# Minibinder variants against a Nocardiaceae HEPN domain protein

A serine sat at the centre of the binding site, its small hydroxyl side chain exposed on a helix among acidic neighbours. It belonged to the target, a SAV-6107-like HEPN domain-containing protein from Nocardiaceae, which was paired with a two-helix minibinder of 68 residues. All structures and binding outcomes described here came from computation, not measurement.

Target sequence: MTMTKTFDVGVRSPVSRQAQVLLGRADALLSESIGERDAGDRFLGSYVAALKGAAAVLASLPNSIGSRPRSRNAWVLMAKAAPDLAIWSEYFSSFSATRAAVEAGASSAVGDVDADDFYRHVSRFLNAVEDRLGGQSRFQPVDPMAAPLSA

Starting binder: SNLSIQERIEEILREIERQIRIAIERILAAIIRLRATKDPEERRRLIREISIARAIQRILYRMYEALR

Structure prediction before any mutation:
Amino acid sequence: MTMTKTFDVGVRSPVSRQAQVLLGRADALLSESIGERDAGDRFLGSYVAALKGAAAVLASLPNSIGSRPRSRNAWVLMAKAAPDLAIWSEYFSSFSATRAAVEAGASSAVGDVDADDFYRHVSRFLNAVEDRLGGQSRFQPVDPMAAPLSA
Amino acid sequence: SNLSIQERIEEILREIERQIRIAIERILAAIIRLRATKDPEERRRLIREISIARAIQRILYRMYEALR
């Protein structure tokens, strides 16, 4: 019986550490972005934070880059690499036209309410990524305490 | 007074809820100030404050869900 030899003290790998750094950067960018006065700027900053969250997911996987990447659609890559996050990939993909319009200077493409709502969704997504990096993918990121009072 | 185990757990849950609300209020107040200031040093401080309060909220939420 060699059960005692498998006591694991090395849960985090170098790949997991890189993913946690990327997630920390995503969190910092999201916290900065909510402070922008322009709703378009808040939306774009939140969207970039979500992309960094997706990068953290991809960095956490051993063979996250196995295909020939011609087009870098982060949401497609994340959905393929982490099917449990496919609902998030679908959500963020639905903002492609909005993002393009805001980047082109269409300031009315997203209002204050929508930008702040998007921020809250990105915050929930980053929580789900954090839980995934900790090995608790079944832990629901839905926060009943945060939803009605979310900033 | 002599509280049952269930009553003690409910007391703890109510205290966690209160602390979560405090963290949320700190985030909202910090956002208002961040949007009002152009001072780069104050902006960096407020961004850190928001990040810390969001981290506290996450920890408290996990504690609440684990105890509930």
């Amino acid at each position: 019986m060699t059960m005692t030899k498998t006591f694991d003290v090395g849960v985090r790998s170098p790949v997991s550490r890189q993913a946690q750094v990327l997630l920390g950067r995503a969190d910092a960018l999201l916290s900065e972005s909510i402070g922008e006065r322009d709703a378009g700027d808040r939306f774009l900053g939140s969207y970039v934070a979500a992309l960094k969250g997706a990068a953290a997911v991809l960095a956490s996987l051993p063979n996250s880059i196995g295909s020939r990447p011609r087009s870098r659609n982060a949401w497609v890559l994340m959905a393929k690499a982490a099917p449990d996050l496919a609902i998030w990939s679908e959500y963020f993909s639905s903002f492609s036209a909005t993002r393009a319009a805001v980047e082109a200077g269409a300031s009315s493409a997203v209002g204050d309410v929508d930008a702040d709502d998007f921020y809250r969704h990105v915050s929930r997504f980053l929580n789900a990524v954090e839980d995934r990096l900790g090995g608790q993918s079944r832990f629901q990121p839905v926060d009943p305490m945060a939803a009605p009072l979310s900033a | 007074s002599n509280l049952s185990i269930q009553e003690r757990i409910e007391e703890i849950l109510r205290e966690i809820e209160r602390q979560i609300r405090i963290a949320i209020e700190r985030i909202l107040a910090a956002i208002i100030r961040l949007r009002a200031t152009k001072d780069p040093e104050e902006r960096r401080r407020l961004i850190r404050e928001i990040s810390i309060a969001r981290a506290i909220q996450r920890i408290l939420y996990r504690m609440y869900e684990a105890l509930r």

Each trial edited the best design so far, called the reference, and was compared with it. Target residues are always marked as such, and all others belong to the binder.

## Helix 1 beside target I34 and G35

Trial 1 changed L to S at position 34 and came out behind in the prediction. The leucine had rested against target G35, where the absence of a side chain leaves room for a bulky partner. Serine hydrogen-bonded to that glycine's backbone, but the binder shifted, losing the hydrogen bonds from S51 to target S31 and from R54 to target S123. Nonpolar bulk apparently seated the helix better.

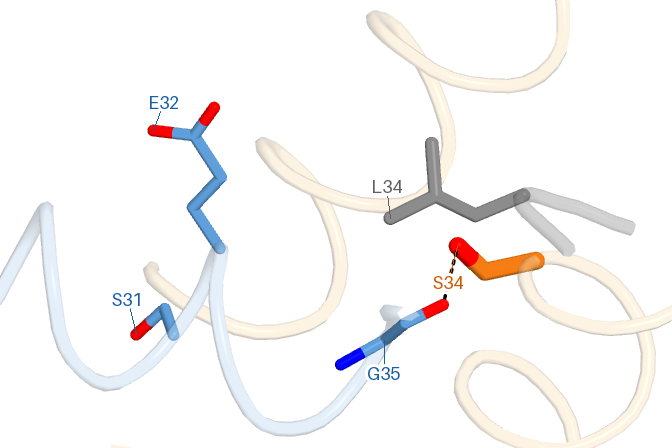
L to S at position 34, with the old side chain in gray, the new one in orange, and target S31, E32 and G35 in blue. Here and below, any dashes link polar atoms that lie close in one sampled model; the description keeps to bonds found in a majority of the models.

Trial 2, I to F at position 31, was predicted to be severely damaging. Isoleucine had made a hydrophobic contact with target I34, whereas the variant could not be placed reliably on the target. Since both side chains are nonpolar, the size and rigid shape of the ring were the likely problem.

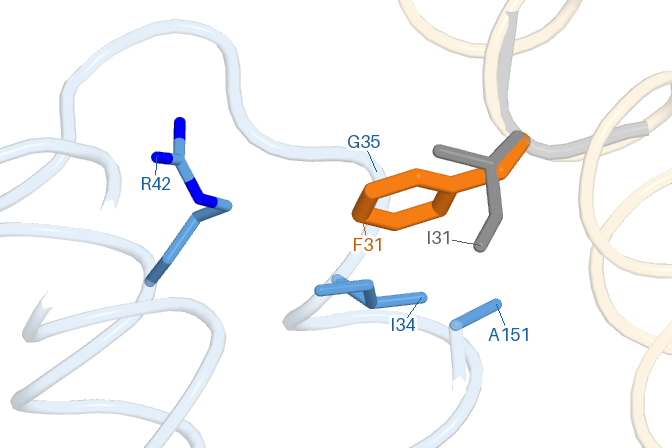
I to F at position 31, overlaid on the earlier pose, with target I34, G35, R42 and A151.

In trial 3, R to F at position 35 was predicted to impair binding greatly. The arginine had hydrogen-bonded to the backbone of target I34, lain against target G35 and R42, and formed a salt bridge with target D116. It also had a backbone hydrogen bond to target R37. Phenylalanine removed a positive charge close to target R42, but left no convincing bound arrangement. The polar network probably outweighed any repulsion, and the starting design remained the reference.

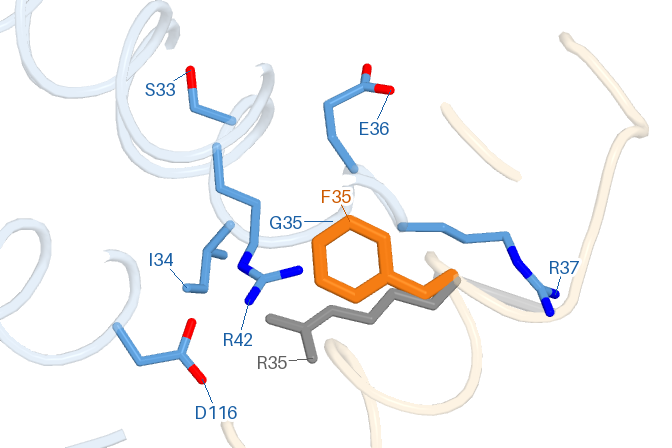
R to F at position 35, overlaid on the earlier pose, with target residues including I34, G35, R37, R42 and D116.

## Charged patches around target D27, R37 and D131

Trial 4 changed S to R at position 51, on helix 2, and was predicted to bind better. Serine had offered a hydrogen bond to target S31. Arginine stretched across target A28 and S31, reaching a salt bridge with target D27 and a hydrogen bond to the backbone of target G24, while R54 lost its bond to target S31. The gain may have come from these contacts or from replacing serine with a better helix former. This variant became the reference.

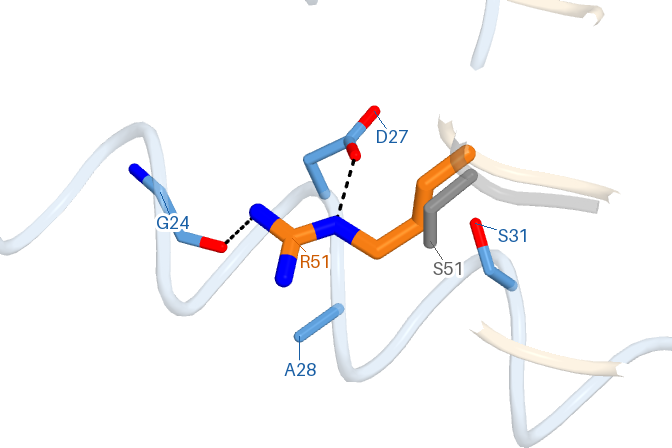
S to R at position 51, with target G24, D27, A28 and S31.

With A to D at position 36, trial 5 came out far behind in the prediction. This helix 1 alanine had no lasting target contact, and aspartate added a salt bridge with target R37. Elsewhere, E17 parted from target L149 and R43 lost its salt bridge with target E36. The contacts did not readily explain so large a drop, though aspartate's poor fit in helices may have contributed.

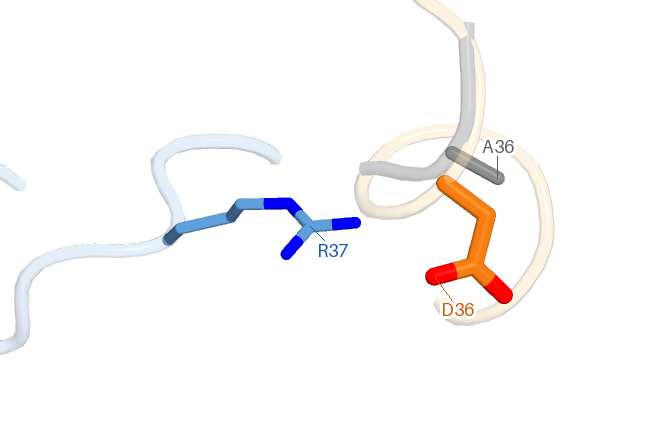
A to D at position 36, with target R37.

Trial 6, R to Y at position 58 on helix 2, was predicted to be advantageous. Arginine had formed salt bridges with target D27 and E130 and touched target N127. Tyrosine lay against target N127 and D131, hydrogen-bonding to the latter. R54 regained its bond to target S31, while E17 left target L149 and R62 lost its salt bridge with target E130. Although this surface was acidic, a broad ring seemed to suit it better than a flexible positive side chain. The edit was carried forward.

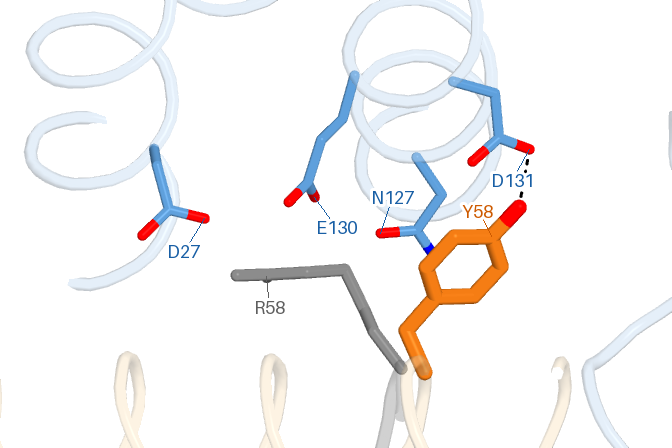
R to Y at position 58, with target D27, N127, E130 and D131.

## The periphery and the centre

Trial 7 changed E to L at position 11 and was predicted to be harmless, with no gain. Neither residue, early in helix 1, held a contact with the target. I24 newly touched target A151 and Q57 hydrogen-bonded to the backbone of target L149, but these contacts with the target's tail seemed to add little. The reference kept E11.

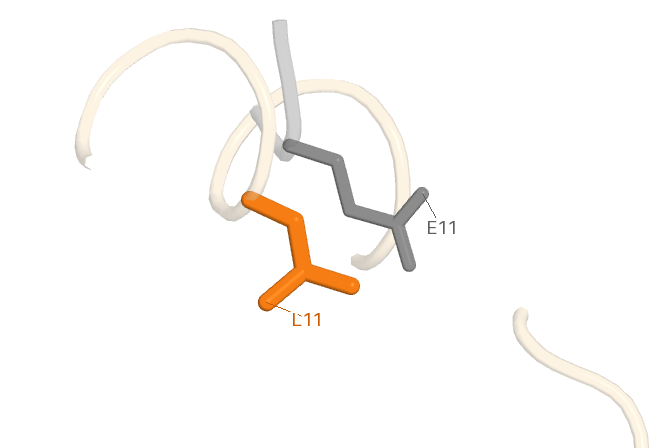
E to L at position 11, with no target residue near enough to draw.

In trial 8, I to N at position 47 gave a variant predicted to bind far worse. The helix 2 isoleucine had covered target S31 and E32 at the centre of the site, and with asparagine no dependable complex emerged. Even polar residues present carbon atoms for packing, and a branched hydrocarbon probably fitted against them better than an amide.

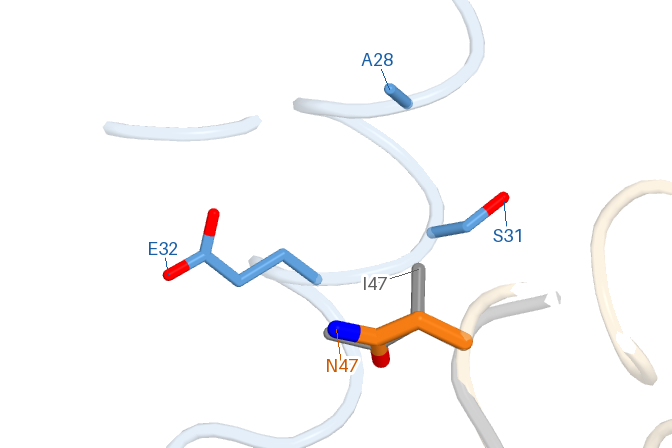
I to N at position 47, overlaid on the earlier pose, with target A28, S31 and E32.

## Around target Y119, D131 and the R37 loop

Trial 9 combined I to E at position 27 with K to D at position 38, and the pair was predicted to improve binding. On helix 1, isoleucine had only grazed target Y119, whereas glutamate leaned on it and formed a hydrogen bond, as a carboxylate readily does with a tyrosine hydroxyl. In the loop, lysine had lacked a steady partner, and aspartate made a salt bridge with target R37. I31 also gained contact with target Y119, and Y58 with target E130, while R43 lost its salt bridge with target E36. This trial alone could not divide the credit, and both edits entered the reference.

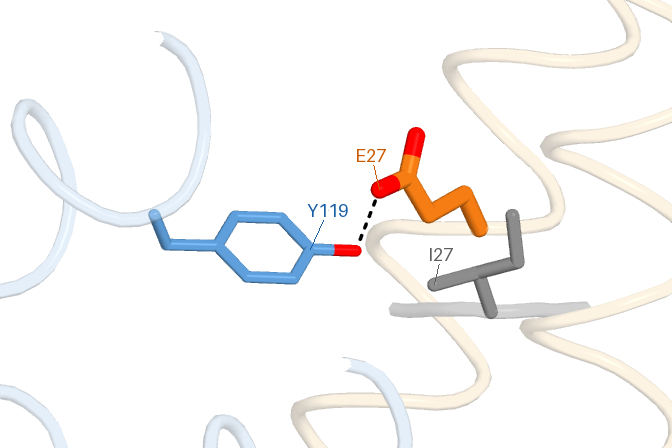
I to E at position 27, with target Y119.

Trial 10, R to K at position 54 on helix 2, came out level in the prediction. Lysine preserved the salt bridge with target D27 and the hydrogen bond to target S31. It gave up the bond to target S123 but also avoided the like charge of target R138, and Y64 picked up contact with target L149. Either positive side chain appeared adequate, and R54 stayed.

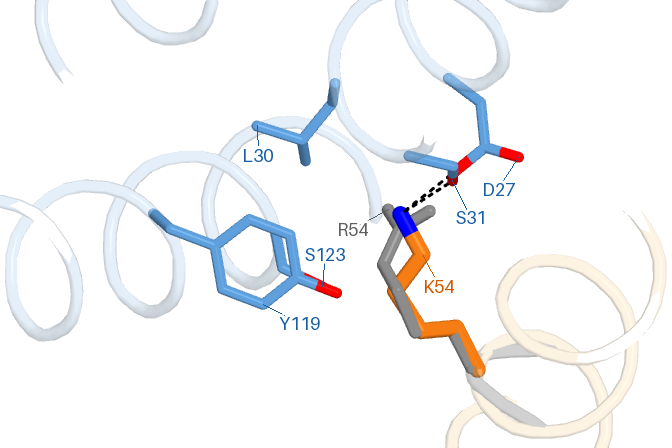
R to K at position 54, with the old binder overlaid on the new pose beside target D27, L30, S31, Y119 and S123.

For trial 11, Y to F at position 58 was predicted to be tolerated, without benefit. Phenylalanine lost the hydrogen bond to target D131 but still covered target N127, E130 and D131. This suggested that the ring mattered more than its hydroxyl. The reference retained tyrosine.

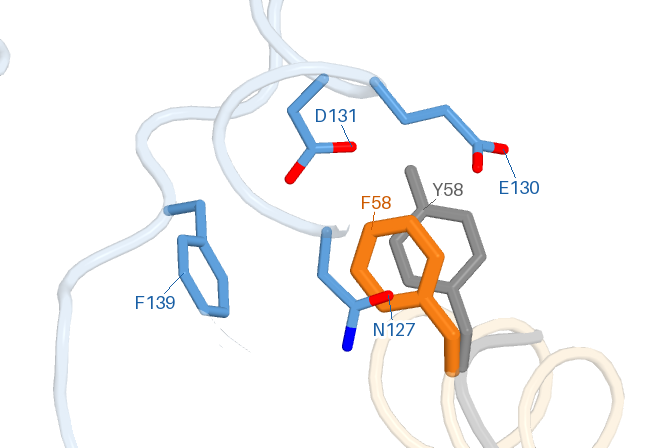
Y to F at position 58, with the old binder overlaid on the new pose beside target N127, E130, D131 and F139.

Trial 12 changed E to L at position 27 and was predicted to be harmful. Leucine could not hydrogen-bond to target Y119 and scarcely reached it, much like the original isoleucine. The contacts of I31 with target Y119, R54 with target S31 and Y58 with target E130 also disappeared. Glutamate therefore seemed to help settle the wider interface, and it was kept.

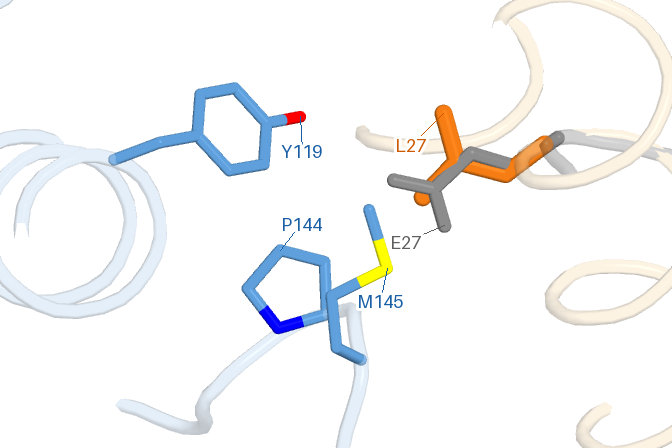
E to L at position 27, with the old binder overlaid on the new pose beside target Y119, P144 and M145.

In trial 13, D to Q at position 38 left predicted binding about the same, so the reference stood. The salt bridge with target R37 vanished, and glutamine found no replacement. Together with trial 12, this pointed to E27 as the likelier source of the gain in trial 9.

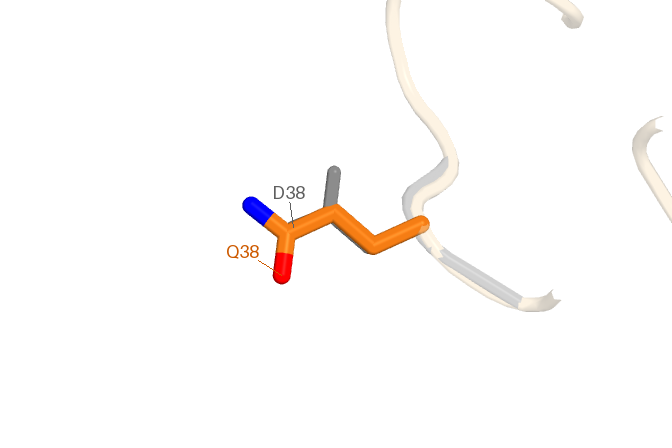
D to Q at position 38, with the old binder overlaid on the new pose and no target residue near enough to draw.

## Arginines along helix 2

Trial 14, R to V at position 48, was predicted to be neutral and was not carried forward. Neither side chain engaged the target steadily, despite lying next to I47. Successive residues in a helix point about 100 degrees apart, so sequence neighbours can have very different roles.

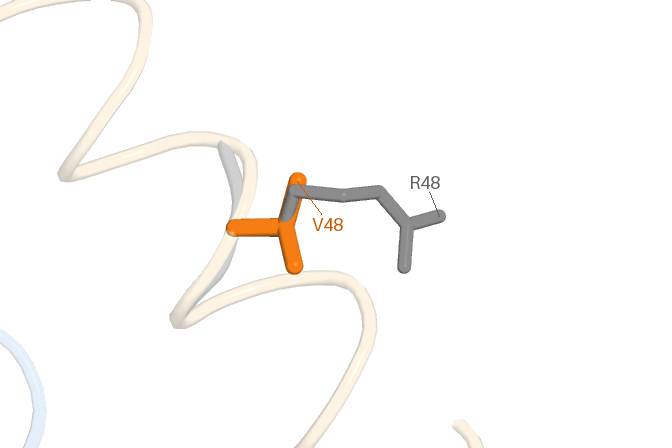
R to V at position 48, with the old binder overlaid on the new pose and no target residue within drawing range.

Trial 15 changed R to A at position 51 and came out even with the reference in the prediction. The salt bridge with target D27 and the packing across target A28 and S31 gave way to faint contact with target D27 and S31, while I50 gained contact with target I34. Arginine's reach was thus dispensable in this background. Both residues favor helices more than serine does, which might account for trial 4. R51 remained in place.

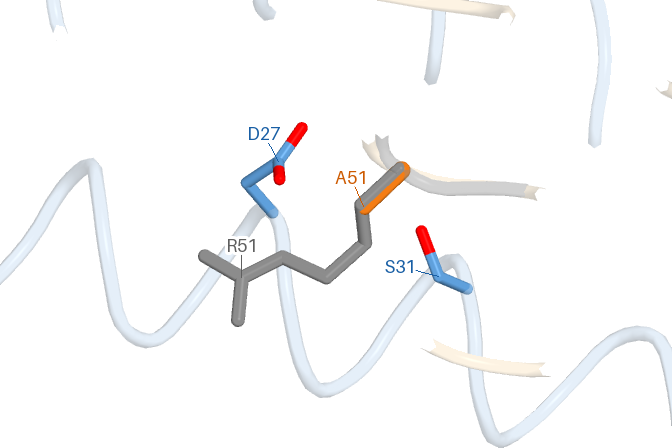
R to A at position 51, with the old binder overlaid on the new pose beside target D27 and S31.

In trial 16, R to K at position 62 was predicted to be harmless but no help. A hydrogen bond to the backbone of target G135 was exchanged for a salt bridge with target D131. These interactions may have been similar in value, or both minor, and the reference was unchanged.

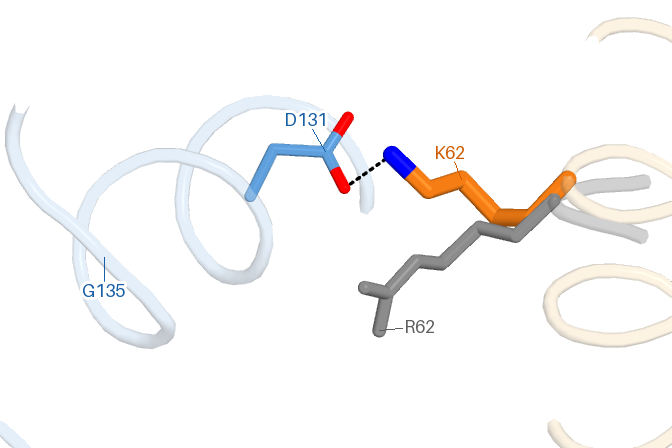
R to K at position 62, with target D131 and G135.

## Packing along target S31 to G35

Trial 17 repeated L to S at position 34 on the updated reference, and the variant was predicted to bind far worse. The leucine's contact with target G35 was lost, serine held no steady contact this time, and the binder sat differently on the target. The intervening edits had evidently not removed the need for bulk here.

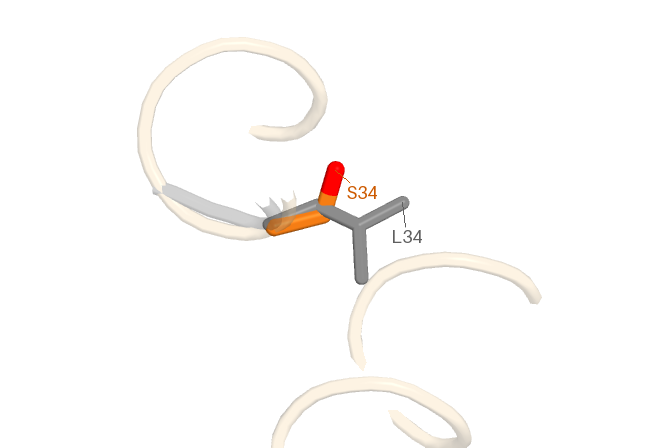
L to S at position 34, with the old binder overlaid on the new pose and no target residue near enough to draw.

Trial 18, I to M at position 47, was predicted to impair binding. Methionine still lay against target S31 and E32, and R54 even added contact with target L30 and hydrogen bonds to target Y119 and the backbone of target D27. The contacts did not explain the decline. Given the asparagine result, isoleucine's compact, branched shape may have mattered alongside its hydrophobicity.

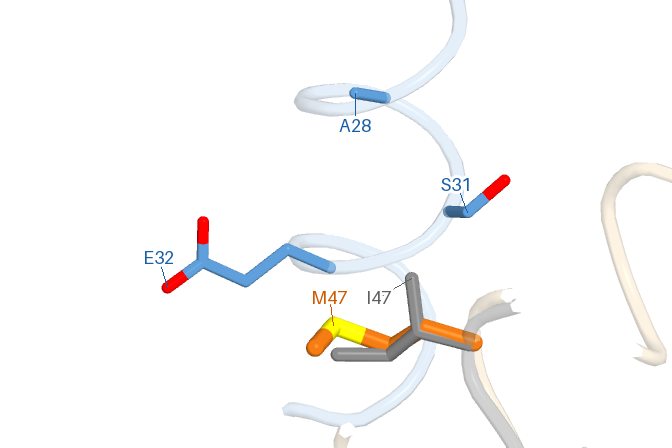
I to M at position 47, with target A28, S31 and E32.

## The whole interface

The best design was the reference established in trial 9, which came out far ahead of the start in the prediction. It carried I to E at position 27, K to D at position 38, S to R at position 51 and R to Y at position 58.

Final binder: SNLSIQERIEEILREIERQIRIAIERELAAIIRLRATDDPEERRRLIREIRIARAIQYILYRMYEALR

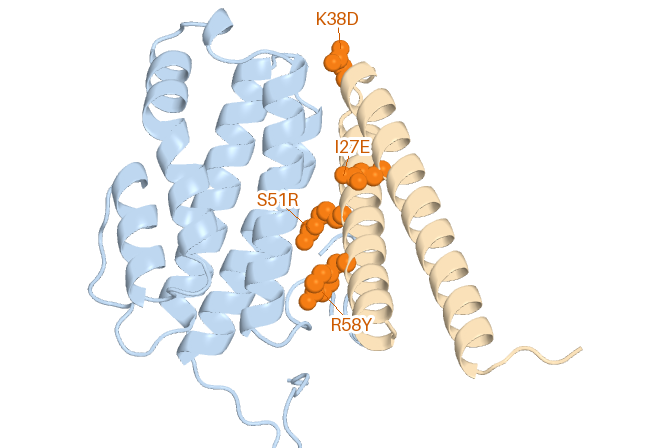
The final complex, with the target in pale blue, the binder in pale orange and side chains that differ from the start as orange spheres.

Against this target, the predictions favored well-fitted aliphatic side chains along the central helix of the site: I31 on target I34 and Y119, L34 over target G35, and I47 on target S31 and E32. Around them, they favored arginine at 35 for the target's backbone and target D116, glutamate at 27 for target Y119, and an aromatic ring at 58 across target N127, E130 and D131. Either arginine or lysine served at 54, facing target D27, and either arginine or alanine at 51. Positions 11, 38, 48 and 62 accepted the alternatives tried.

The predictions disfavored phenylalanine at 31 or 35, serine at 34 or 51, aspartate at 36, leucine at 27, and asparagine or methionine at 47. Salt bridges alone were a poor guide on this largely acidic site, where predicted binding appeared to depend more on side-chain shape and well-placed polar contacts.